User: The target is a DUF488 family protein. Where does this antibody Fv sit on it?

Target sequence: MDRVLRMKRVYDPPAGDDGHRVLVDRLWPRGLAKEAARVDEWPKEVTPSTELRKWYHEDPDGRRDEFTRRYLHELDGPDQQAGLARLWAALGRGPVTLLTSAKDVAHSHVPVLVSVLEGKPGSGGHGGRPHGGGPKS

Starting design: VH: QVQLVQSGAEVKKPGSSVKVSCKASGGNFNDYFIIWVRQAPGQGLEWMGRIYPEYDVANYAQKFQGRVTITADKSTTTAYMELSSLRSEDTAVYYCARGSVRAIFNGVADWGQGTLVTVSS VL: DIQMTQSPSTLSASVGDRVTITCRASQSVNNYLAWYQQKPGKAPKLLIYKASSLQSGVPSRFSGSGSGTEFTLTISSLQPDDFATYYCQQDSLLTSTFGQGTKLEIK

Here is the predicted structure of the unmutated complex.
């Protein structure tokens, strides 16, 4: 495996092995200066739409599967696809760390994006809850 | 109109290398990715790898890792596939095909004509 | 790399038949699956992408369905031009894999 992809909170300190640091939130993190964040790229086009994000946050536990399906559909747009290609190319050049301000990264959109970049788009949709090999159809 | 024109058939000895070219015309070369697919006589399609010419980054099927190199030359809008350490089982028709970086999962609709590579002693 | 398994390997059918070809992935590929038709001596032709989207210029008797690990290609009323070999392909940003093919023959 010659590609290294990590997820991290943007508020955690930058590490030497983070490589290319990519903010994958639509909004800039509150209370964090751009110079201090050491963000190398901010591809807003690969983040969920504002409407989808707001809808998901109304009931995250109940809406995870539908959120995943809708987010994967949003990623099919032409600008989103070009953004994914650029991130995939960055993975070919070295480690990439995806950054989010979400407190619970496992239940954010980031695992879905990771699954697409790793070529396993169905695996990120469960966010660790409820976990199992038999999700509802 | 989009056209992918490949180099001509080759006859090679075991242990040598072959480099097949695929010249693309039509559209902006940087808006596309190019894949290489081979097909041995009477056999199925086998995906070898893909390149994104804009970024000059390629990826390969595990089976070919270490033997295949895929490159692109933006100035001539040409992609290349080089396969080394040839064996008789590498005898196949080699195809290039292309898709759009703005529709990565829409498959590949534009195919080259194929290049027969024969490996025999 | 994800493994793709097609069934059946060979299918005999008559003009007018409804035929179904199945493709199974070794792990989930969401709906990132394409179907191709290939006739002897010719490059493959794209039929279906993203499991169910019909490529421009492909007759509507072709349809695709499925998601995750199991997918089908259906020809609703087989025509003489449809005798060919069919391949599924999973695609991802990392690698891609074709199924081994299904040869559709005239009965």
């Amino acid at each position: 495996m010659d590609r290294v992809l990590r997820m991290k909170r943007v508020y955690d300190p930058p590490a030497g092995d983070d490589g290319h640091r990519v903010l994958v939130d639509r909004l800039w993190p509150r209370g964090l200066a751009k110079e201090a964040a050491r963000v190398d790229e901010w591809p807003k086009e690969v983040t969920p739409s504002t409407e989808l994000r707001k809808w998901y946050h109304e009931d995250p536990d109940g809406r995870r599967d539908e959120f995943t399906r809708r987010y994967l559909h949003e990623l099919d747009g032409p600008d989103q696809q070009a953004g994914l290609a650029r991130l995939w190319a960055a993975l070919g050049r070295g480690p990439v760390t995806l950054l989010t301000s979400a407190k619970d990264v496992a239940h954010s959109h980031v695992p879905v994006l990771v699954s697409v970049l790793e070529g396993k788009p169905g695996s990120g949709g469960h966010g660790g809850r409820p976990h199992g090999g038999g999700p509802k159809s | 109109q989009v056209q992918l024109v490949q180099s001509g058939a080759e006859v090679k000895k075991p242990g040598s290398s072959v480099k097949v070219s695929c010249k693309a015309s039509g559209g902006n070369f940087n808006d596309y990715f190019i894949i290489w697919v081979r097909q041995a006589p009477g056999q199925g399609l086998e995906w070898m790898g893909r390149i994104y010419p804009e970024y000059d980054v390629a990826n390969y099927a595990q089976k070919f890792q270490g033997r295949v190199t895929i490159t692109a030359d933006k100035s001539t809008t040409t992609a290349y596939m080089e396969l080394s350490s040839l064996r008789s089982e590498d005898t196949a028709v080699y195809y290039c095909a292309r898709g759009s970086v703005r529709a990565i999962f829409n498959g590949v609709a534009d195919w080259g004509q194929g290049t027969l590579v024969t490996v025999s002693s | 790399d994800i493994q793709m398994t097609q069934s059946p390997s060979t299918l005999s059918a008559s003009v007018g038949d409804r035929v179904t070809i199945t493709c199974r992935a070794s792990q989930s590929v969401n709906n990132y699956l394409a179907w191709y038709q290939q006739k002897p001596g010719k490059a493959p032709k794209l039929l279906i992408y993203k499991a169910s989207s019909l490529q421009s210029g492909v007759p509507s008797r072709f349809s695709g369905s499925g998601s995750g690990t199991e997918f089908t290609l259906t020809i609703s009323s087989l025509q003489p031009d449809d005798f060919a070999t069919y391949y599924c392909q999973q695609d991802s940003l990392l690698t891609s894999t074709f199924g081994q093919g299904t040869k559709l023959e005239i009965k």

Advisor: Every structure and binding effect described here is predicted by computation, not measured. Residues are numbered sequentially along each chain, without an antibody numbering scheme.

The site is mostly helical. The heavy chain follows the target from Pro78 to Ala89. In CDR-H2, Tyr52, Val57 and Asn59 gather around target Trp88, while Tyr55 lies against target Arg86 and Ala89. In CDR-H3, Arg102 forms a salt bridge with target Asp79, Ile104 and Phe105 meet target Gln81, and Val101 shares a backbone hydrogen bond with target Ala82.

From the light chain, Leu93 nestles against target Trp88, Val116 and Leu117, and Lys50 pairs with target Asp76. Light Asn30, Tyr32 and Ser92 reach the target loop carrying Gly119 and Pro121. This design is our first baseline.

User: What does heavy Phe105Gln, in CDR-H3, do?

Advisor: Predicted affinity decreases, so the baseline keeps Phe105. The phenyl ring rests against target Gln81, whereas the new glutamine makes a hydrogen bond to that residue. A polar group has to give up its bonds to water to form one at an interface, so the new bond probably fails to repay the loss of the ring's broad nonpolar surface.

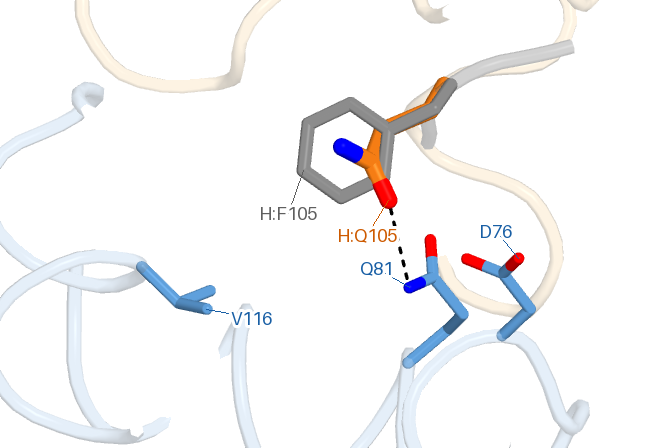
Heavy Phe105Gln, with the old side chain in gray, the new one in orange, and target Asp76, Gln81 and Val116 in blue. Here and below, any dashes link polar atoms that lie close in one sampled model; the discussion ignores those that don't recur across predictions.

User: How about heavy Tyr55Ile, in CDR-H2?

Advisor: This design ranks far worse, and Tyr55 stays. The tyrosine covers target Arg86 and Ala89, a natural role for a flat ring, which can lie along an arginine side chain. With isoleucine, the antibody cannot be placed reliably on the target, so there are no new contacts to interpret. A shorter, branched side chain may be unable to span that patch.

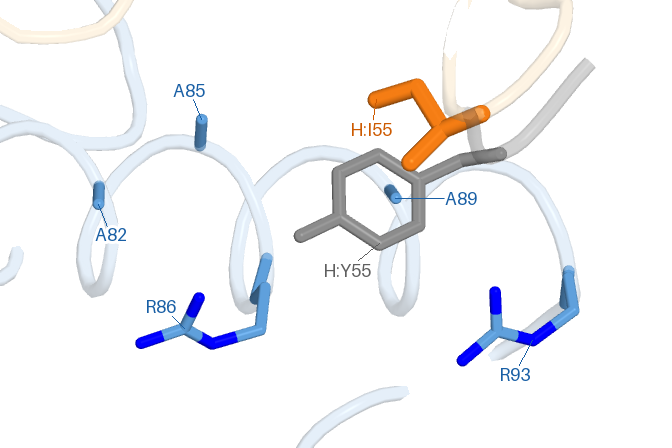
Heavy Tyr55Ile beside target Ala85, Arg86 and Ala89.

User: What happens with light Leu93Trp, in CDR-L3?

Advisor: It ranks worse, leaving the baseline unchanged. Leucine touches target Trp88, Val116 and Leu117, with a backbone hydrogen bond to Trp88. Tryptophan preserves all of that, reaches target Leu84 and Ala85, and adds a hydrogen bond to the backbone of Val116. However, heavy Tyr52 loses target Ala85, and heavy Phe105 loses target Gln81. The bulky indole may make room for itself at the expense of the heavy chain's fit.

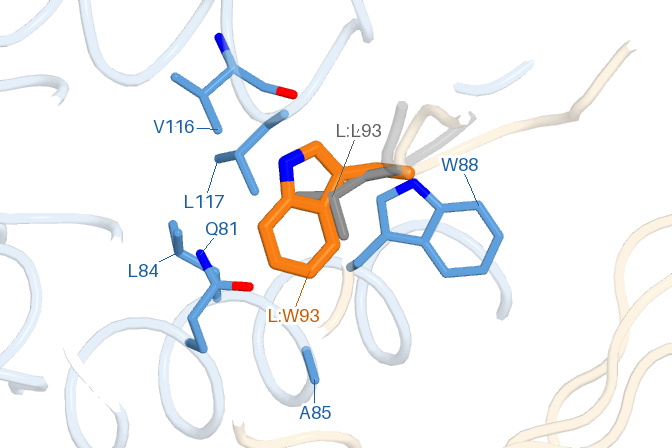
Light Leu93Trp among target Leu84, Ala85, Trp88, Val116 and Leu117.

User: And heavy Arg102Gln, in CDR-H3?

Advisor: The replacement decreases predicted affinity and is set aside. Arginine leans on target Pro78 and Ala82 while pairing its positive charge with Asp79. Neutral glutamine retains only the Pro78 contact. The salt bridge from light Lys50 to target Asp76 also disappears, although light Leu93 picks up target Leu84. Lost charge pairing at this acidic end of the site is a likely cause.

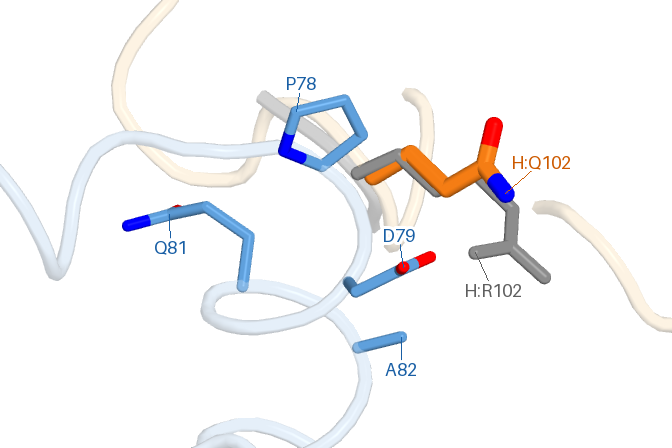
Heavy Arg102Gln with target Pro78, Asp79, Gln81 and Ala82.

User: At the same position, how does heavy Arg102Thr fare?

Advisor: It ranks far worse than the baseline, so Arg102 remains. No dependable model of the complex emerges. Threonine has no charge to offer target Asp79, and it is shorter than glutamine, so it might also fall short of target Pro78. That would fit the larger setback, but it is an inference from chemistry alone.

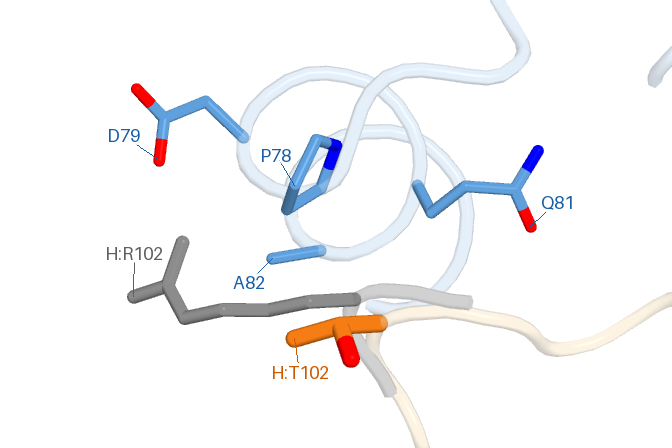
Heavy Arg102Thr near target Pro78, Asp79 and Ala82.

User: What about heavy Tyr55Val, in CDR-H2?

Advisor: Predicted affinity decreases sharply, and the baseline holds. As with isoleucine, the binding arrangement is too uncertain to show what becomes of the contacts with target Arg86 and Ala89. Both replacements are hydrophobic and branch close to the backbone, which suggests that hydrophobicity alone is insufficient here. They do not reveal whether tyrosine's length, ring or hydroxyl matters most.

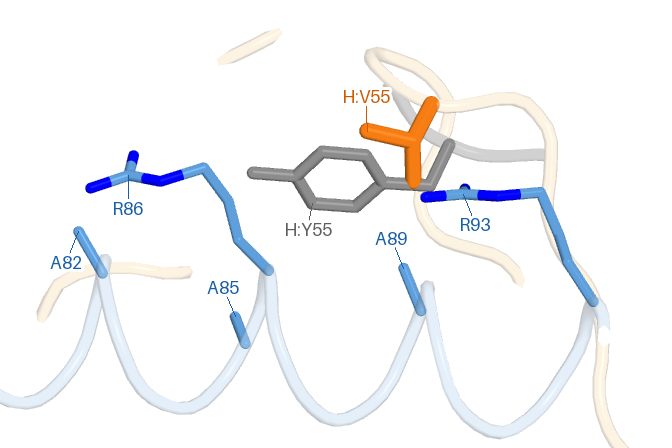
Heavy Tyr55Val alongside target Ala85, Arg86 and Ala89.

User: How does heavy Ile104Leu, in CDR-H3, compare?

Advisor: Predicted affinity increases, and this design becomes the baseline. Both residues sit against target Gln81 and Ala85 and make a backbone hydrogen bond to Gln81, so the contacts do not explain the gain. Leucine is the same size as isoleucine but branches one carbon farther out, which may let it settle against the helix with less strain.

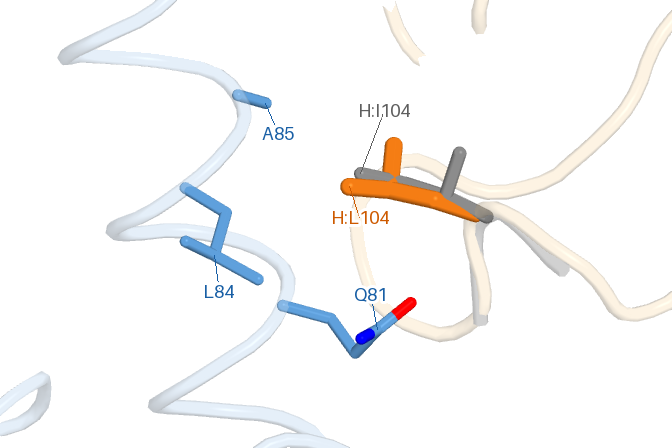
Heavy Ile104Leu with target Gln81, Leu84 and Ala85.

User: What comes of light Leu93Val, in CDR-L3?

Advisor: The design ranks far worse, so Leu93 is retained. Leucine fits the hydrophobic patch of target Trp88, Val116 and Leu117, while the valine design yields no trustworthy placement. Valine is one carbon shorter and may not reach far enough into the patch. Since tryptophan also ranks worse, this position seems to need a particular size and shape.

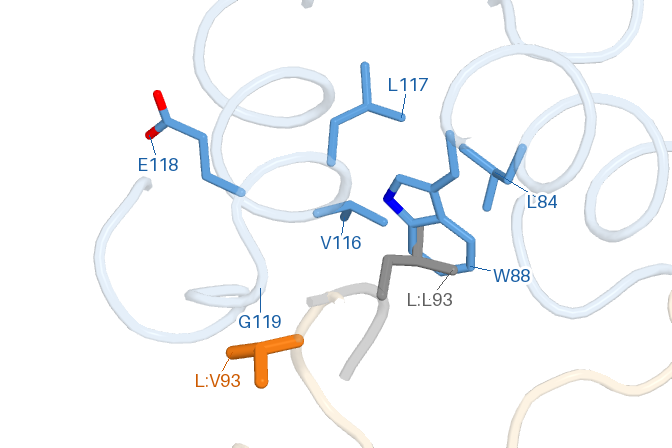
Light Leu93Val near target Trp88, Val116 and Leu117.

User: What is the effect of heavy Asn59Tyr, in CDR-H2?

Advisor: There is a large decrease in predicted affinity, and Asn59 stays. Asparagine rests against target Trp88. Tyrosine instead lies against target Arg3 and Gly92 and hydrogen bonds to the backbone of Trp88 and Gly92. Elsewhere, heavy Val57 gains target Gly92 and Arg93, heavy Val101 gains target Ala85, and light Leu94 loses a contact with target Glu118.

These contacts do not readily account for so large a drop. Perhaps the close fit against Trp88 is worth more than the additions, or the larger ring is accommodated only with strain.

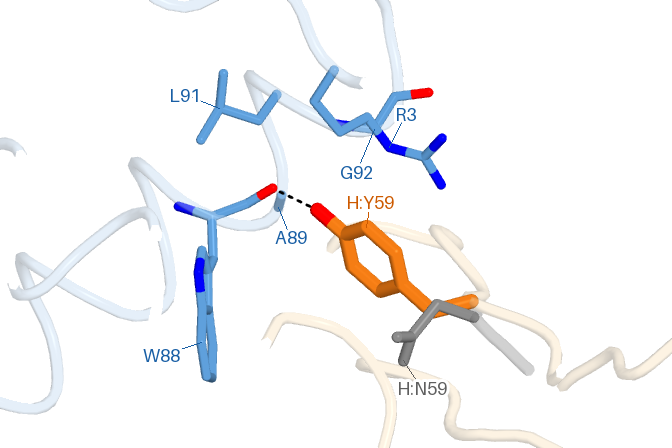
Heavy Asn59Tyr among target Arg3, Trp88 and Gly92.

User: Where does heavy Leu104Phe, in CDR-H3, rank?

Advisor: It ranks worse, and Leu104 carries forward. The backbone hydrogen bond to target Gln81 survives, but phenylalanine loses leucine's snug contact with Gln81 and Ala85. Light Tyr32 and Ser92 also let go of target Pro121 and Gly119, respectively. In exchange, heavy Val57 reaches target Arg93, and target Arg3 gains a hydrogen bond from heavy Asn59 and a contact with light Leu94. The ring may be too large for leucine's spot, shifting the antibody on the target.

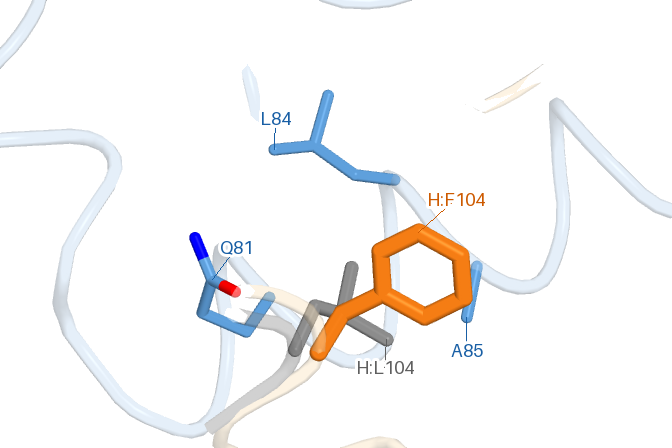
Heavy Leu104Phe beside target Gln81, Leu84 and Ala85.

User: And heavy Gly99Gln, in CDR-H3?

Advisor: This design ranks better and takes over as the baseline, with Gln99 joining Leu104. Neither glycine nor glutamine makes a lasting contact with the target. The changes appear elsewhere: heavy Phe33 and Arg50 now press against target Trp88, and heavy Val57 reaches target Gly92. The benefit is probably indirect. Replacing flexible glycine may steady the loop or fill space within the antibody, helping to position its neighbors.

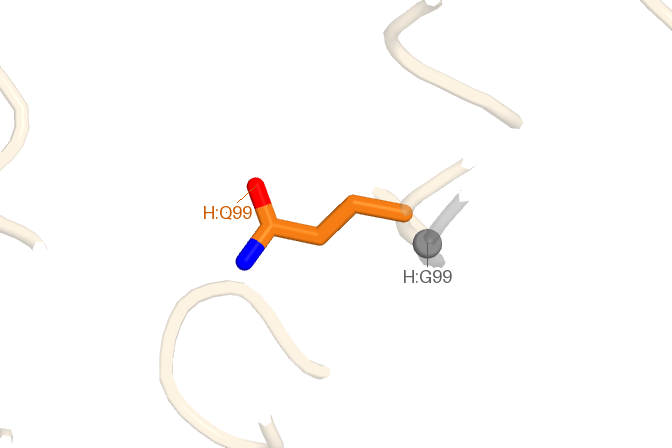
Heavy Gly99Gln, with no target residue near enough to be drawn.

User: What does heavy Val101Thr do in that loop?

Advisor: Predicted affinity is essentially unchanged, so the baseline keeps Val101. In this baseline, valine touches target Ala85, and its backbone bonds to the backbone of target Ala82. Threonine does the same. The two have nearly the same shape, and exchanging a methyl for a hydroxyl appears to matter little where the hydrogen bond comes from the main chain.

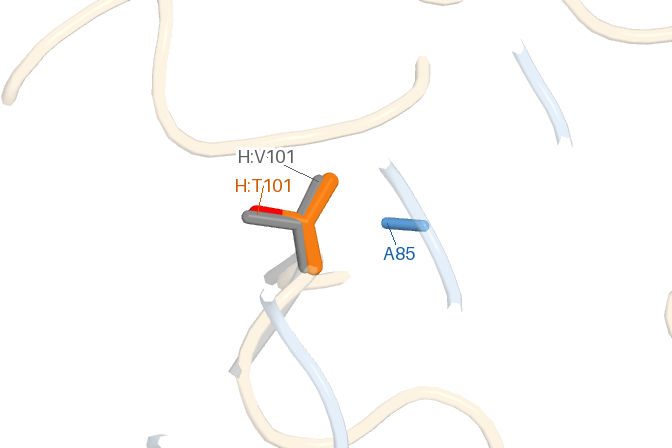
Heavy Val101Thr next to target Ala85.

User: How about light Asn30Tyr, in CDR-L1?

Advisor: The replacement increases predicted affinity and enters the baseline alongside heavy Gln99 and Leu104. Asparagine touches only target Pro121. Tyrosine keeps that contact and extends to target Leu72, linking the loop to a helix. Proline and leucine both offer nonpolar surfaces that suit an aromatic ring, so covering them together plausibly explains the gain.

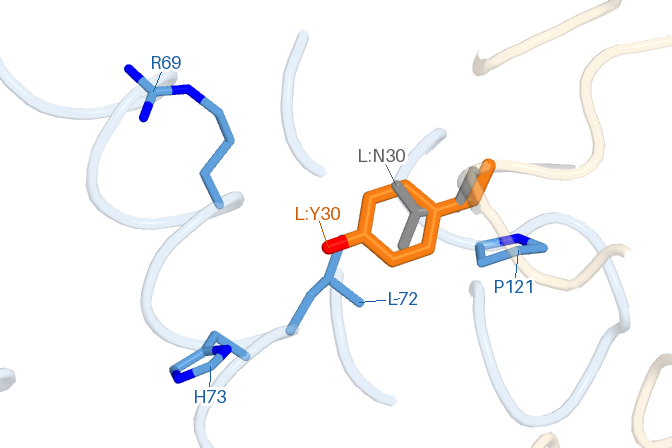
Light Asn30Tyr with target Arg69, Leu72, His73 and Pro121.

User: What happens with light Leu94Ile, in CDR-L3?

Advisor: It ranks about level with the baseline and is not adopted. Leucine only grazes target Glu118 and Gly119, while isoleucine sits more firmly against Glu118. A hydrocarbon side chain probably gains little from closer contact with a charged residue.

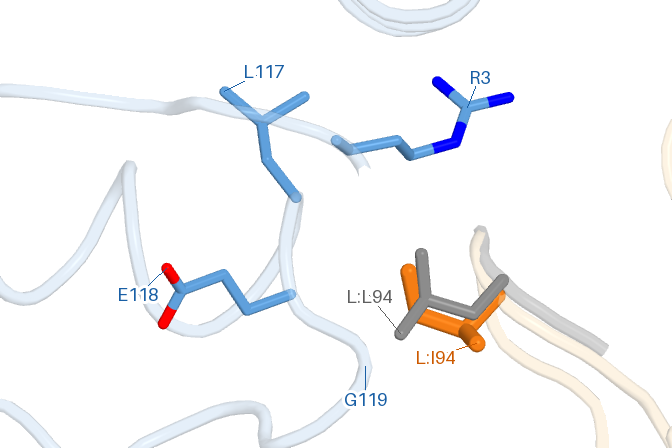
Light Leu94Ile near target Leu117, Glu118 and Gly119.

User: How does heavy Val101Tyr, in CDR-H3, fare?

Advisor: Predicted affinity decreases, so Val101 remains. Tyrosine preserves valine's backbone hydrogen bond with target Ala82 and its contact with Ala85, and it also presses against Ala82. No lost contact explains the result. Given that threonine is tolerated, a compact side chain may simply fit more comfortably this close to the helix.

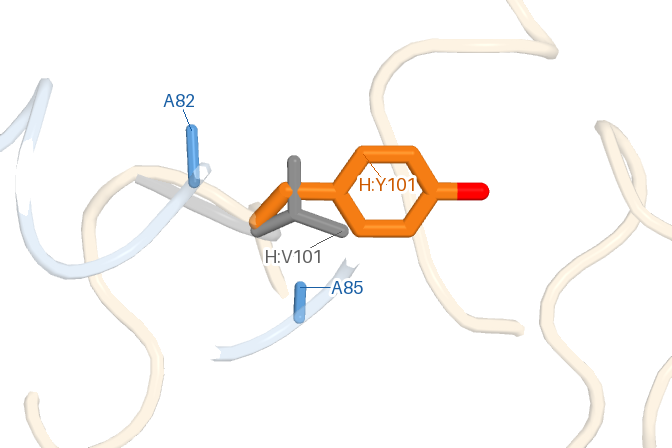
Heavy Val101Tyr beside target Ala82 and Ala85.

User: Which design ranks best overall?

Advisor: The one combining heavy Ile104Leu, heavy Gly99Gln and light Asn30Tyr. It ranks far better than the starting design, and its interface is predicted with confidence.

Final design: VH: QVQLVQSGAEVKKPGSSVKVSCKASGGNFNDYFIIWVRQAPGQGLEWMGRIYPEYDVANYAQKFQGRVTITADKSTTTAYMELSSLRSEDTAVYYCARQSVRALFNGVADWGQGTLVTVSS VL: DIQMTQSPSTLSASVGDRVTITCRASQSVYNYLAWYQQKPGKAPKLLIYKASSLQSGVPSRFSGSGSGTEFTLTISSLQPDDFATYYCQQDSLLTSTFGQGTKLEIK

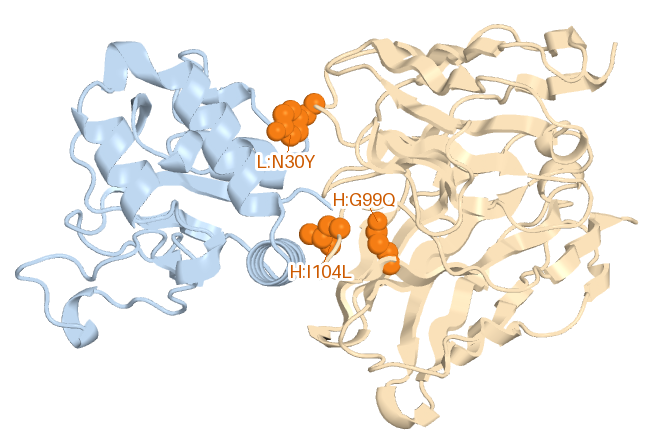
The whole final complex, with the target in pale blue, the antibody in pale orange, and side chains that differ from the start as orange spheres.

User: So what does this target want from a binder?

Advisor: The predictions favor a close fit around target Trp88, supplied by heavy Phe33, Arg50, Tyr52, Val57 and Asn59 together with light Leu93. Along the same helical stretch, they favor tyrosine at heavy 55 against target Arg86 and Ala89, leucine at heavy 104 against target Gln81 and Ala85, and phenylalanine at heavy 105 against target Gln81 and Val116. A compact valine or threonine suits heavy 101.

Positive charges, heavy Arg102 and light Lys50, complement target Asp79 and Asp76. The predictions also favor tyrosine at light 30 to span target Leu72 and Pro121, and glutamine over glycine at heavy 99, apparently as support for the interface.

They argue against short branched side chains at heavy 55 and 102 or light 93, against removing the charge at heavy 102, and against trading the ring at heavy 105 for an amide. Large aromatics are disfavored at heavy 59, 101 and 104 and at light 93, where predicted affinity falls even though new contacts appear.